Side-chain choices for a minibinder against murein hydrolase B

A phenylalanine on one helix of murein hydrolase B, from Gammaproteobacteria, is the landmark of this site, with two helices of a 93-residue minibinder meeting over its ring. Nothing here is measured in a lab: the structures are predicted, and each effect is judged from the computed interface.

Target sequence: MGKTRILDALATLSFNYPRRAEYFSGELETFLLMARDEQDDPLNLKGSFAGAMGYGQFMPSSYKQYAVDFSGDGHINLWDPVDAIGSVANYFKAHGLGERRSGRGNGKRSGSRLAKWLQN

Starting binder: EDPKVQKSFDKFARLFQQQPKTKDAKIMKKWFLKMASNINKTIKLLKYLAKNGKSAKERRDSKKYLKAMLGAKEEFKNLQKAHGFNFSDKEIP

The two are predicted to dock like this:
Amino acid sequence: MGKTRILDALATLSFNYPRRAEYFSGELETFLLMARDEQDDPLNLKGSFAGAMGYGQFMPSSYKQYAVDFSGDGHINLWDPVDAIGSVANYFKAHGLGERRSGRGNGKRSGSRLAKWLQN
Amino acid sequence: EDPKVQKSFDKFARLFQQQPKTKDAKIMKKWFLKMASNINKTIKLLKYLAKNGKSAKERRDSKKYLKAMLGAKEEFKNLQKAHGFNFSDKEIP
């Protein structure tokens, strides 16, 4: 699942790719808020060189949007298979409901619905 | 973790990351079949371990994993339908 400290990955991308620095800084902020909320040490969380986390390889913004405490233990832990599988299932649910007309009808309408969904 | 369970979860994660971003129906169908097959095989393995796992912890964990994976299967079937696919379990390898 990756051996790079997520903090290091997101910070490095923020500095090394200035045209996307706002995006990666936003991901870094979301990651730090997650670590605080889950009472994790952000220096100990590891993932991909792009900052993707856990079994599902969620970016922090995807964690915020889709992750669920499926185990019911009061914490969302994407390195716990139960929470990871549940979070992927929640992703499928959101994309199944929001993508009922994913380009098969009028493509312009599908794009509008997707843009509205992504802003949620 | 049972090594076969770990391997199945790793494949689940890889297939999830490989979800096509194209409208090509043949490519999407292929991915749906691969993921459905992995989900079904993982459920079969977890059902076996929930009953026959060597320790109480392994049986208990396998039951929790199974519940999560059955939920994922249900939502994945809904995603299939949303993309115009409706495979029966018999059609999945």

That landmark is the target's Phe92, part of a largely nonpolar helical face that includes Pro81, Ile85 and Val88. Beside it runs a target loop, Tyr55 to Phe58. The binder's first helix reaches both loop and helix, while its third helix follows the target from Pro81 to Gly96. Every replacement is made in the binder, and each variant is compared with the parent sequence, meaning the best design up to that point.

1. A68E with E75G comes out far behind in the prediction. In the parent's third helix, Ala68 sits against target Phe70 and Ile85, and Glu75 lies along target Phe92 and Lys93. The variant cannot be placed reliably on the target. A charge in a nonpolar spot and a helix-loosening glycine are both plausible causes, and the pair does not separate them.

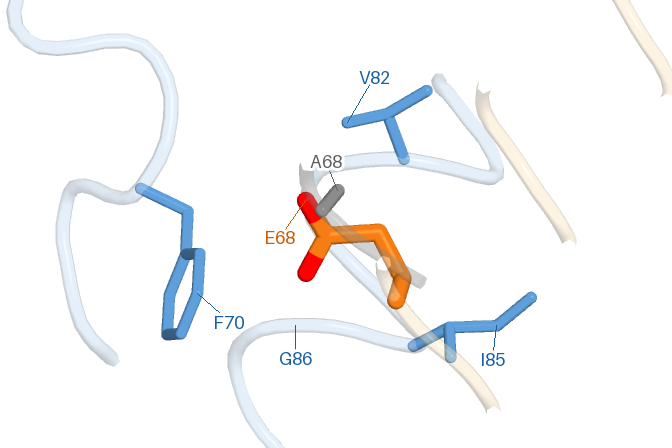
A68E near target Phe70, Val82 and Ile85, with the old side chain in gray, the new one in orange and target residues in blue. The close-ups each come from a single predicted structure, whose polar contacts are dashed; the discussion ignores those that don't recur across predictions.

2. With A13F, in the first helix, predicted affinity increases. Alanine only grazes target Tyr55, whereas phenylalanine reaches Tyr55, Gly56, Ala84, Ile85 and Val88, apparently filling a hollow between the target's loop and helix. The binder shifts, giving up the hydrogen bond from its Gln6 to target Tyr55 and the contact of its Phe16 with target Gly56. A13F is carried forward.

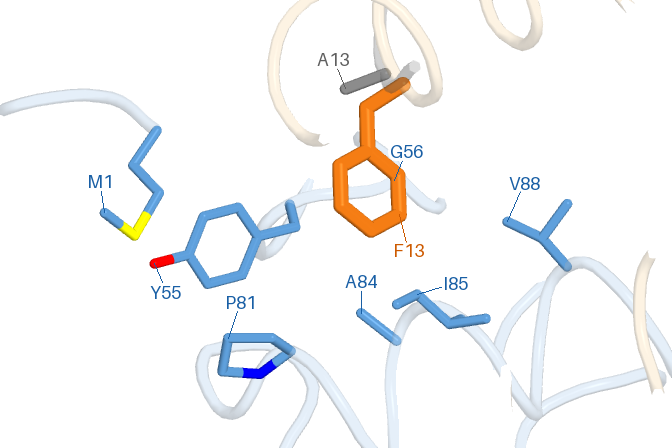
A13F among target Tyr55, Gly56, Ala84, Ile85 and Val88.

3. F12I underperforms in silico. The first helix's Phe12 rests on target Ile85 and Val88, but isoleucine makes no lasting contact with the target. Although still hydrophobic, it probably lacks the reach of the ring. A new contact between binder Lys64 and target Val82 does not make up the difference, so Phe12 stays.

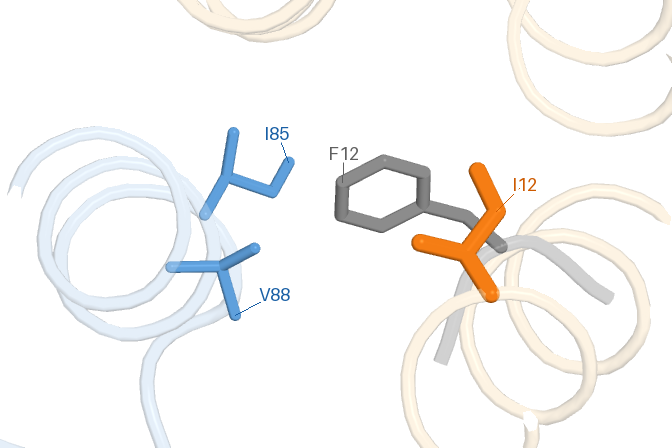
F12I beside target Ile85 and Val88.

4. The F16V variant is predicted to bind more weakly. From the first helix, Phe16 nestles among target Phe58, Val88, Tyr91 and Phe92. Valine keeps Val88 and finds target Trp117, but loses the original aromatic neighbours, which suggests that a small branched side chain cannot span this pocket.

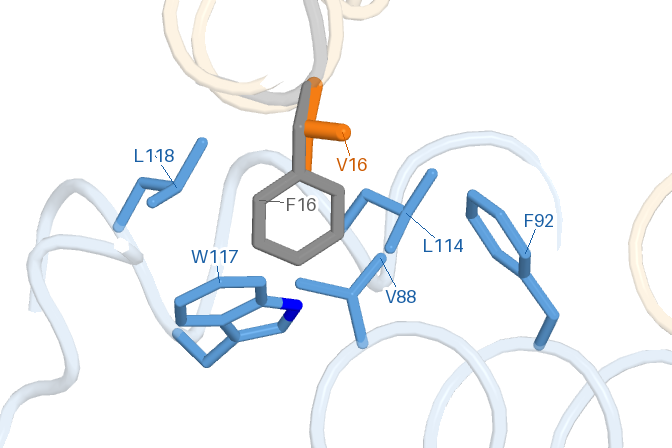
F16V near target Val88, Phe92 and Trp117, with the old binder superimposed on the new pose.

5. When Q19Y is paired with E75T, the modelled interface deteriorates. Binder Gln19, in a loop, only brushes target Tyr91, while tyrosine leans on target Phe92. Threonine at 75 keeps the glutamate's target partners, Ala89, Phe92 and Lys93. Elsewhere, binder Phe16 regains target Gly56 and binder Leu79 loses target His95. These mixed changes do not clearly explain the result, and neither replacement is kept.

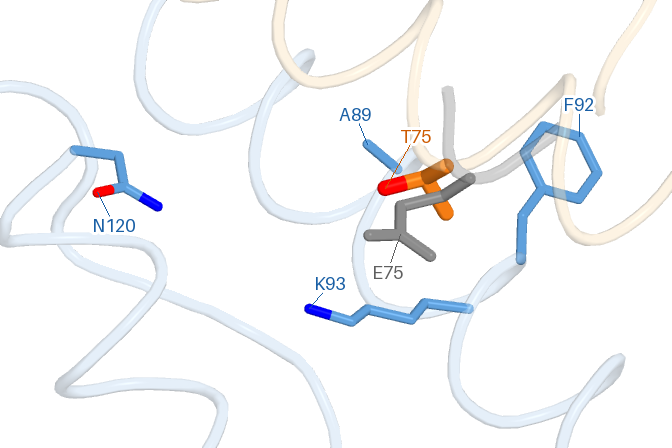
E75T alongside target Ala89, Phe92 and Lys93.

6. E75Q with F76E comes out ahead in the prediction. Both third-helix positions keep their target partners: Ala89, Phe92 and Lys93 for position 75, and Phe92 for position 76. The additions are elsewhere, with binder Phe16 meeting target Gly56 and binder Trp31, in the second helix, meeting target Phe92. Removing a bulky ring may make room for the tryptophan, but neither replacement can be credited alone. Both enter the parent sequence.

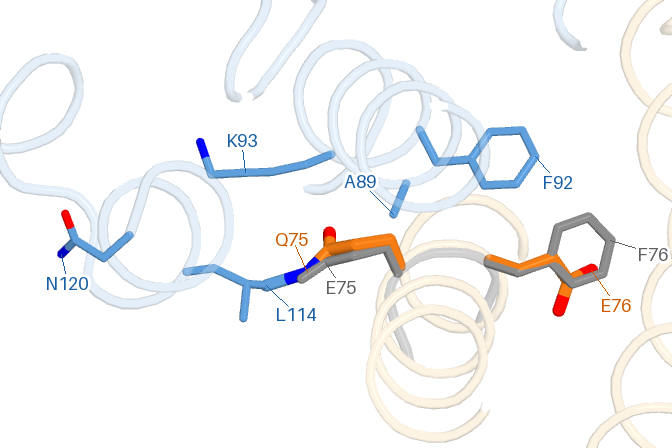
E75Q and F76E facing target Ala89, Phe92 and Lys93.

7. Predicted affinity decreases sharply with Q19K. The loop glutamine lies just at the edge of target Tyr91 and Phe92, and the lysine variant has no dependable bound arrangement. A positive charge may be unwelcome beside these rings, though such faint contacts do not explain so large an effect.

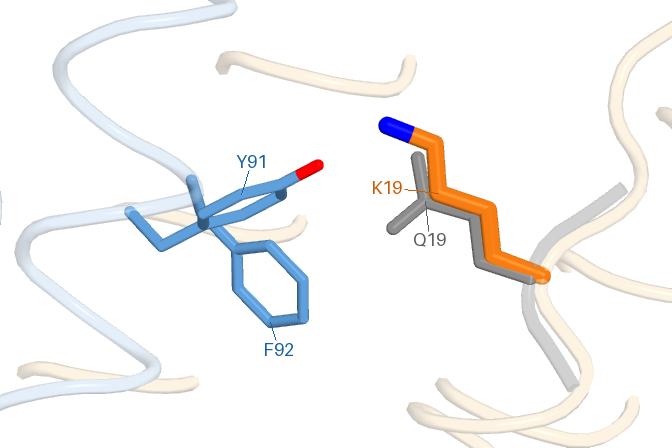
Q19K near target Tyr91 and Phe92, with the variant superimposed on the earlier design's pose.

8. Together, Q17G and E76R underperform badly in silico. In the parent, first-helix Gln17 hydrogen-bonds to the backbone of target Tyr55 and lies against target Gln57, while binder Glu76 touches target Phe92. The prediction does not settle on a placement for the variant. Glycine removes the hydrogen-bonding side chain and arginine reverses a charge, so either could contribute.

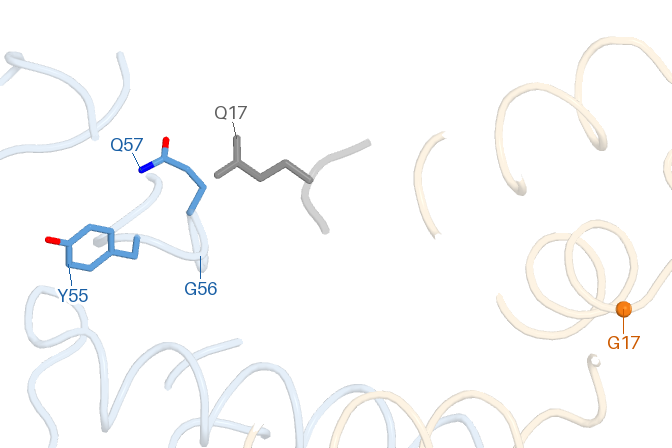
Q17G by target Tyr55, Gly56 and Gln57, with the variant overlaid on the earlier design's pose.

9. Q17K, on its own, is predicted to bind much more weakly. Lysine still lies against target Gln57, but the hydrogen bond to the target's Tyr55 backbone disappears, as does the contact between binder Phe16 and target Gly56. Length alone seems insufficient here. Glutamine's neutral amide, which can both donate and accept hydrogen bonds, probably suits the loop backbone better than a charged amine.

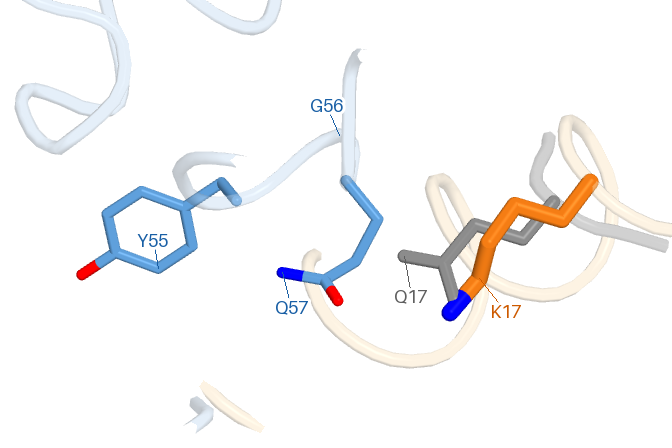
Q17K next to target Tyr55, Gly56 and Gln57.

10. The modelled interface deteriorates severely with F16I. Isoleucine holds on to target Val88 and Phe92 but loses Gly56, Phe58 and Tyr91. The binder also moves, and its Trp31 parts from target Phe92. As with valine, the likely problem is shape, since a branched aliphatic group cannot cover the same surface as a flat ring.

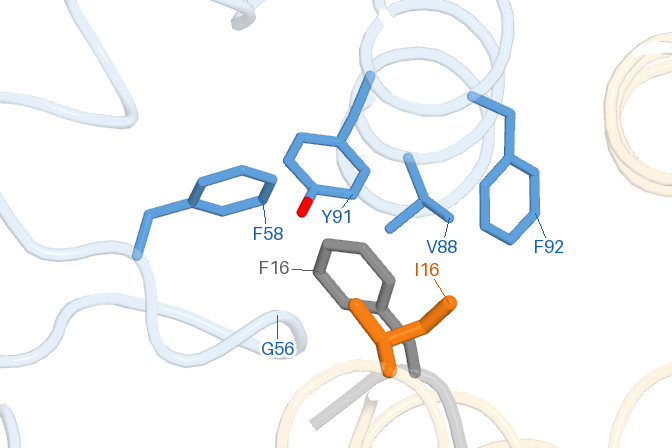
F16I among target Gly56, Phe58, Val88, Tyr91 and Phe92.

11. Y65E falls far behind the parent sequence in the prediction. The third helix's Tyr65 covers target Pro81 and Val82 at one end of the site, and with glutamate there the complex becomes uncertain. Aromatic rings often stack well on proline, so a carboxylate is plausibly a poor substitute on this nonpolar patch.

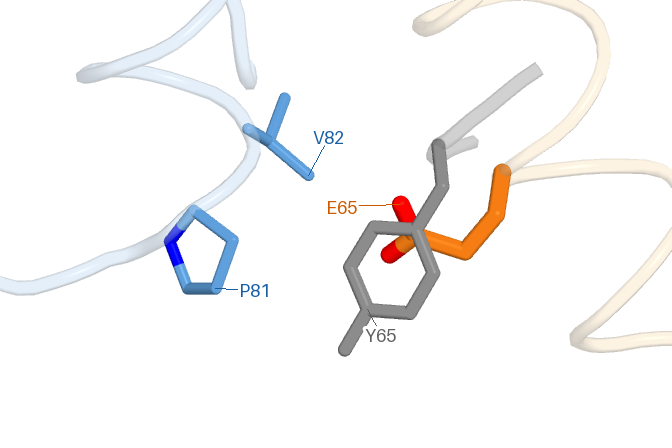
Y65E beside target Pro81 and Val82, with the variant placed in the earlier design's pose.

12. For F16L combined with E74L, predicted affinity decreases. Leucine at 16 retains only target Val88 and Phe92, and third-helix position 74 has no persistent target contact before or after. The binder shifts: its Gln17 hydrogen bond moves from the backbone of target Tyr55 to that of Gly56, and its Trp31 leaves target Phe92. Losing the ring fits the earlier results, although E74L may also play a part.

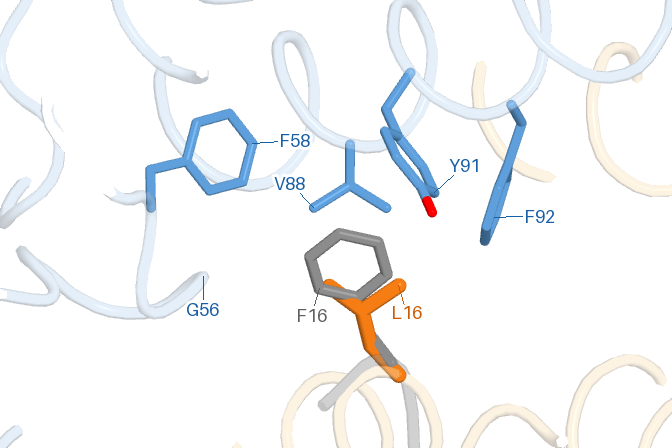
F16L surrounded by target Gly56, Phe58, Val88, Tyr91 and Phe92.

13. G71Y outperforms the parent sequence in silico. Glycine in the third helix hardly reaches target Ala89. Tyrosine settles against target Phe70 and Ala89 and hydrogen-bonds to target Asn90, while binder Lys67 gives up its contact with Phe70. A ring with a polar tip seems well matched to this mixed surface, and replacing glycine may also steady the helix. G71Y is carried forward.

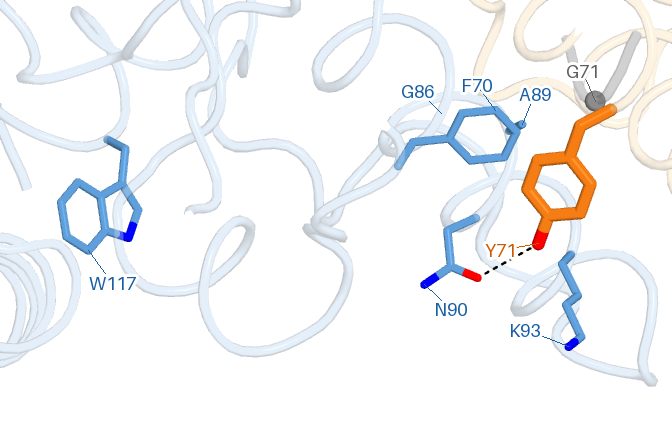
G71Y with target Phe70, Ala89 and Asn90.

14. D10N leaves predicted affinity essentially unchanged. Neither aspartate nor asparagine at this first-helix position makes a sustained contact with the target, which probably explains why removing the charge matters so little. The parent sequence keeps Asp10.

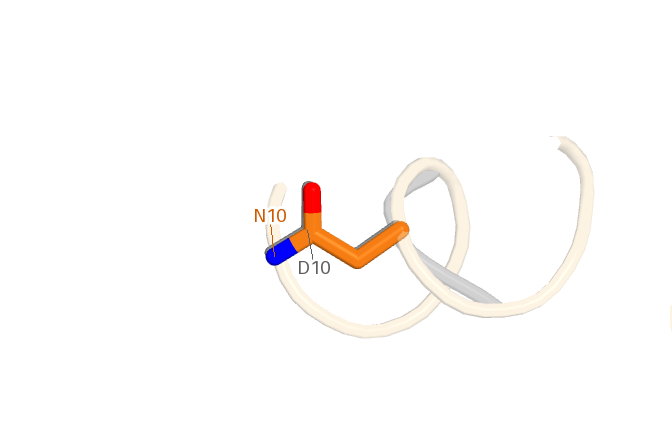
D10N on the binder, with no target residue near enough to be drawn.

15. The combination of F9M and A72E is predicted to bind far more weakly. The first helix's Phe9 rests on target Pro81 and Ile85, while the third helix's Ala72 skims target Ile85, Ala89 and Phe92. No trustworthy complex emerges for the variant. Glutamate may force a charge into a tight nonpolar gap, and methionine may cover less than the ring does, but their shares are unknown.

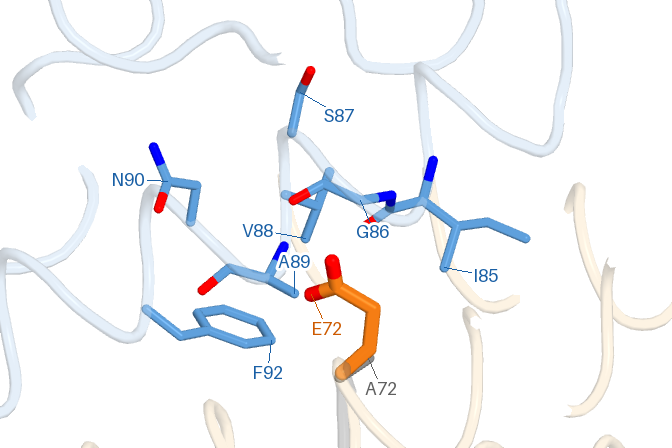
A72E near target Ile85, Ala89 and Phe92, with the variant overlaid on the earlier design's pose.

16. E76M comes out about level in the prediction. Methionine touches target Phe92 just as glutamate does, suggesting that this contact needs no negative charge and can be made by the carbon portion of either side chain. Glu76 remains in the parent sequence.

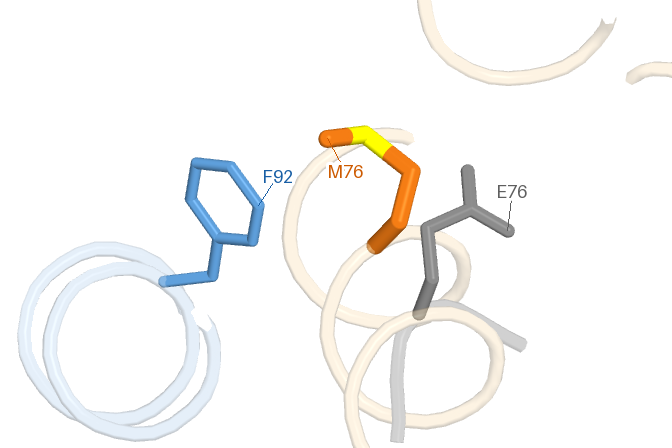
E76M next to target Phe92.

17. With F13Y and F16L together, the modelled interface deteriorates. Tyrosine at 13 keeps target Tyr55, Ala84 and Ile85 but loses Gly56 and Val88. Leucine at 16 loses target Phe58 and a backbone hydrogen bond that the current parent makes to target Lys108. Binder Phe12 gains target Phe92 as binder Trp31 loses it, and binder Gln17 again switches its hydrogen bond from target Tyr55 to Gly56. The added hydroxyl and the missing ring could each disturb the fit.

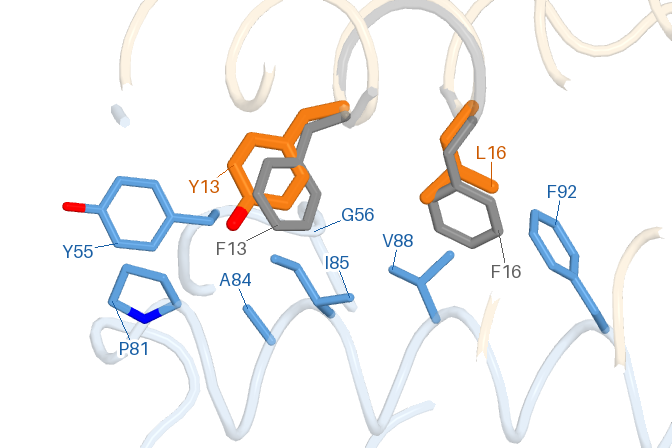
F13Y and F16L among target Tyr55, Gly56, Ile85, Val88 and Phe92.

18. L33K performs much like the parent sequence in silico. This second-helix position has no regular contact with the target as either leucine or lysine, which may be why a charge is tolerated. Binder Ala82 picks up target Arg100 without evident benefit, and Leu33 is retained.

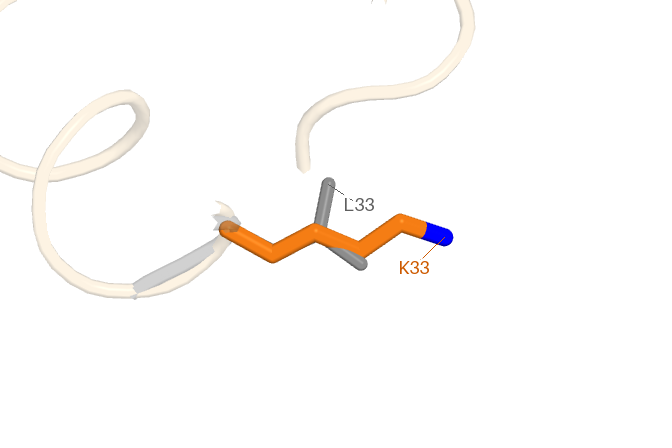
L33K on the binder, with no target residue within drawing distance.

The best design overall is variant 13, which carries A13F, G71Y, E75Q and F76E and comes out far ahead of the starting binder in the prediction.

Its sequence: EDPKVQKSFDKFFRLFQQQPKTKDAKIMKKWFLKMASNINKTIKLLKYLAKNGKSAKERRDSKKYLKAMLYAKEQEKNLQKAHGFNFSDKEIP

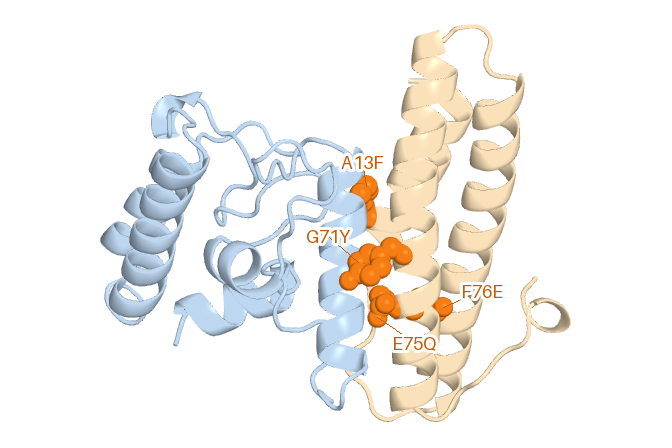
The whole final complex, with the target in pale blue, the binder in pale orange and side chains that differ from the start as orange spheres.

Against this target, the predictions favor an aromatic face on the binder's first helix. Phe13 fits between the target's loop and helix, Phe16 sits among target Phe58, Tyr91 and Phe92, and Phe12 covers target Ile85 and Val88. Binder Phe9 extends this face to target Pro81, although its contribution is never isolated. At binder position 17, the preferred residue is a glutamine that can hydrogen-bond to the target's loop backbone.

On the third helix, the predictions favor tyrosine at 65, over target Pro81 and Val82, and tyrosine at 71, reaching target Phe70 and Asn90. Alanine looks the safer choice at binder positions 68 and 72, on evidence from paired replacements only. Binder Gln75 and Glu76 are favored as a pair beside target Phe92, with methionine serving about as well at 76, while positions 10 and 33 tolerate the changes tried. The choices to avoid, as modelled, are smaller aliphatic side chains at binder positions 12 and 16, lysine at 17 or 19, and glutamate at 65 and possibly at 68 and 72, where it would face the target's nonpolar helical surface.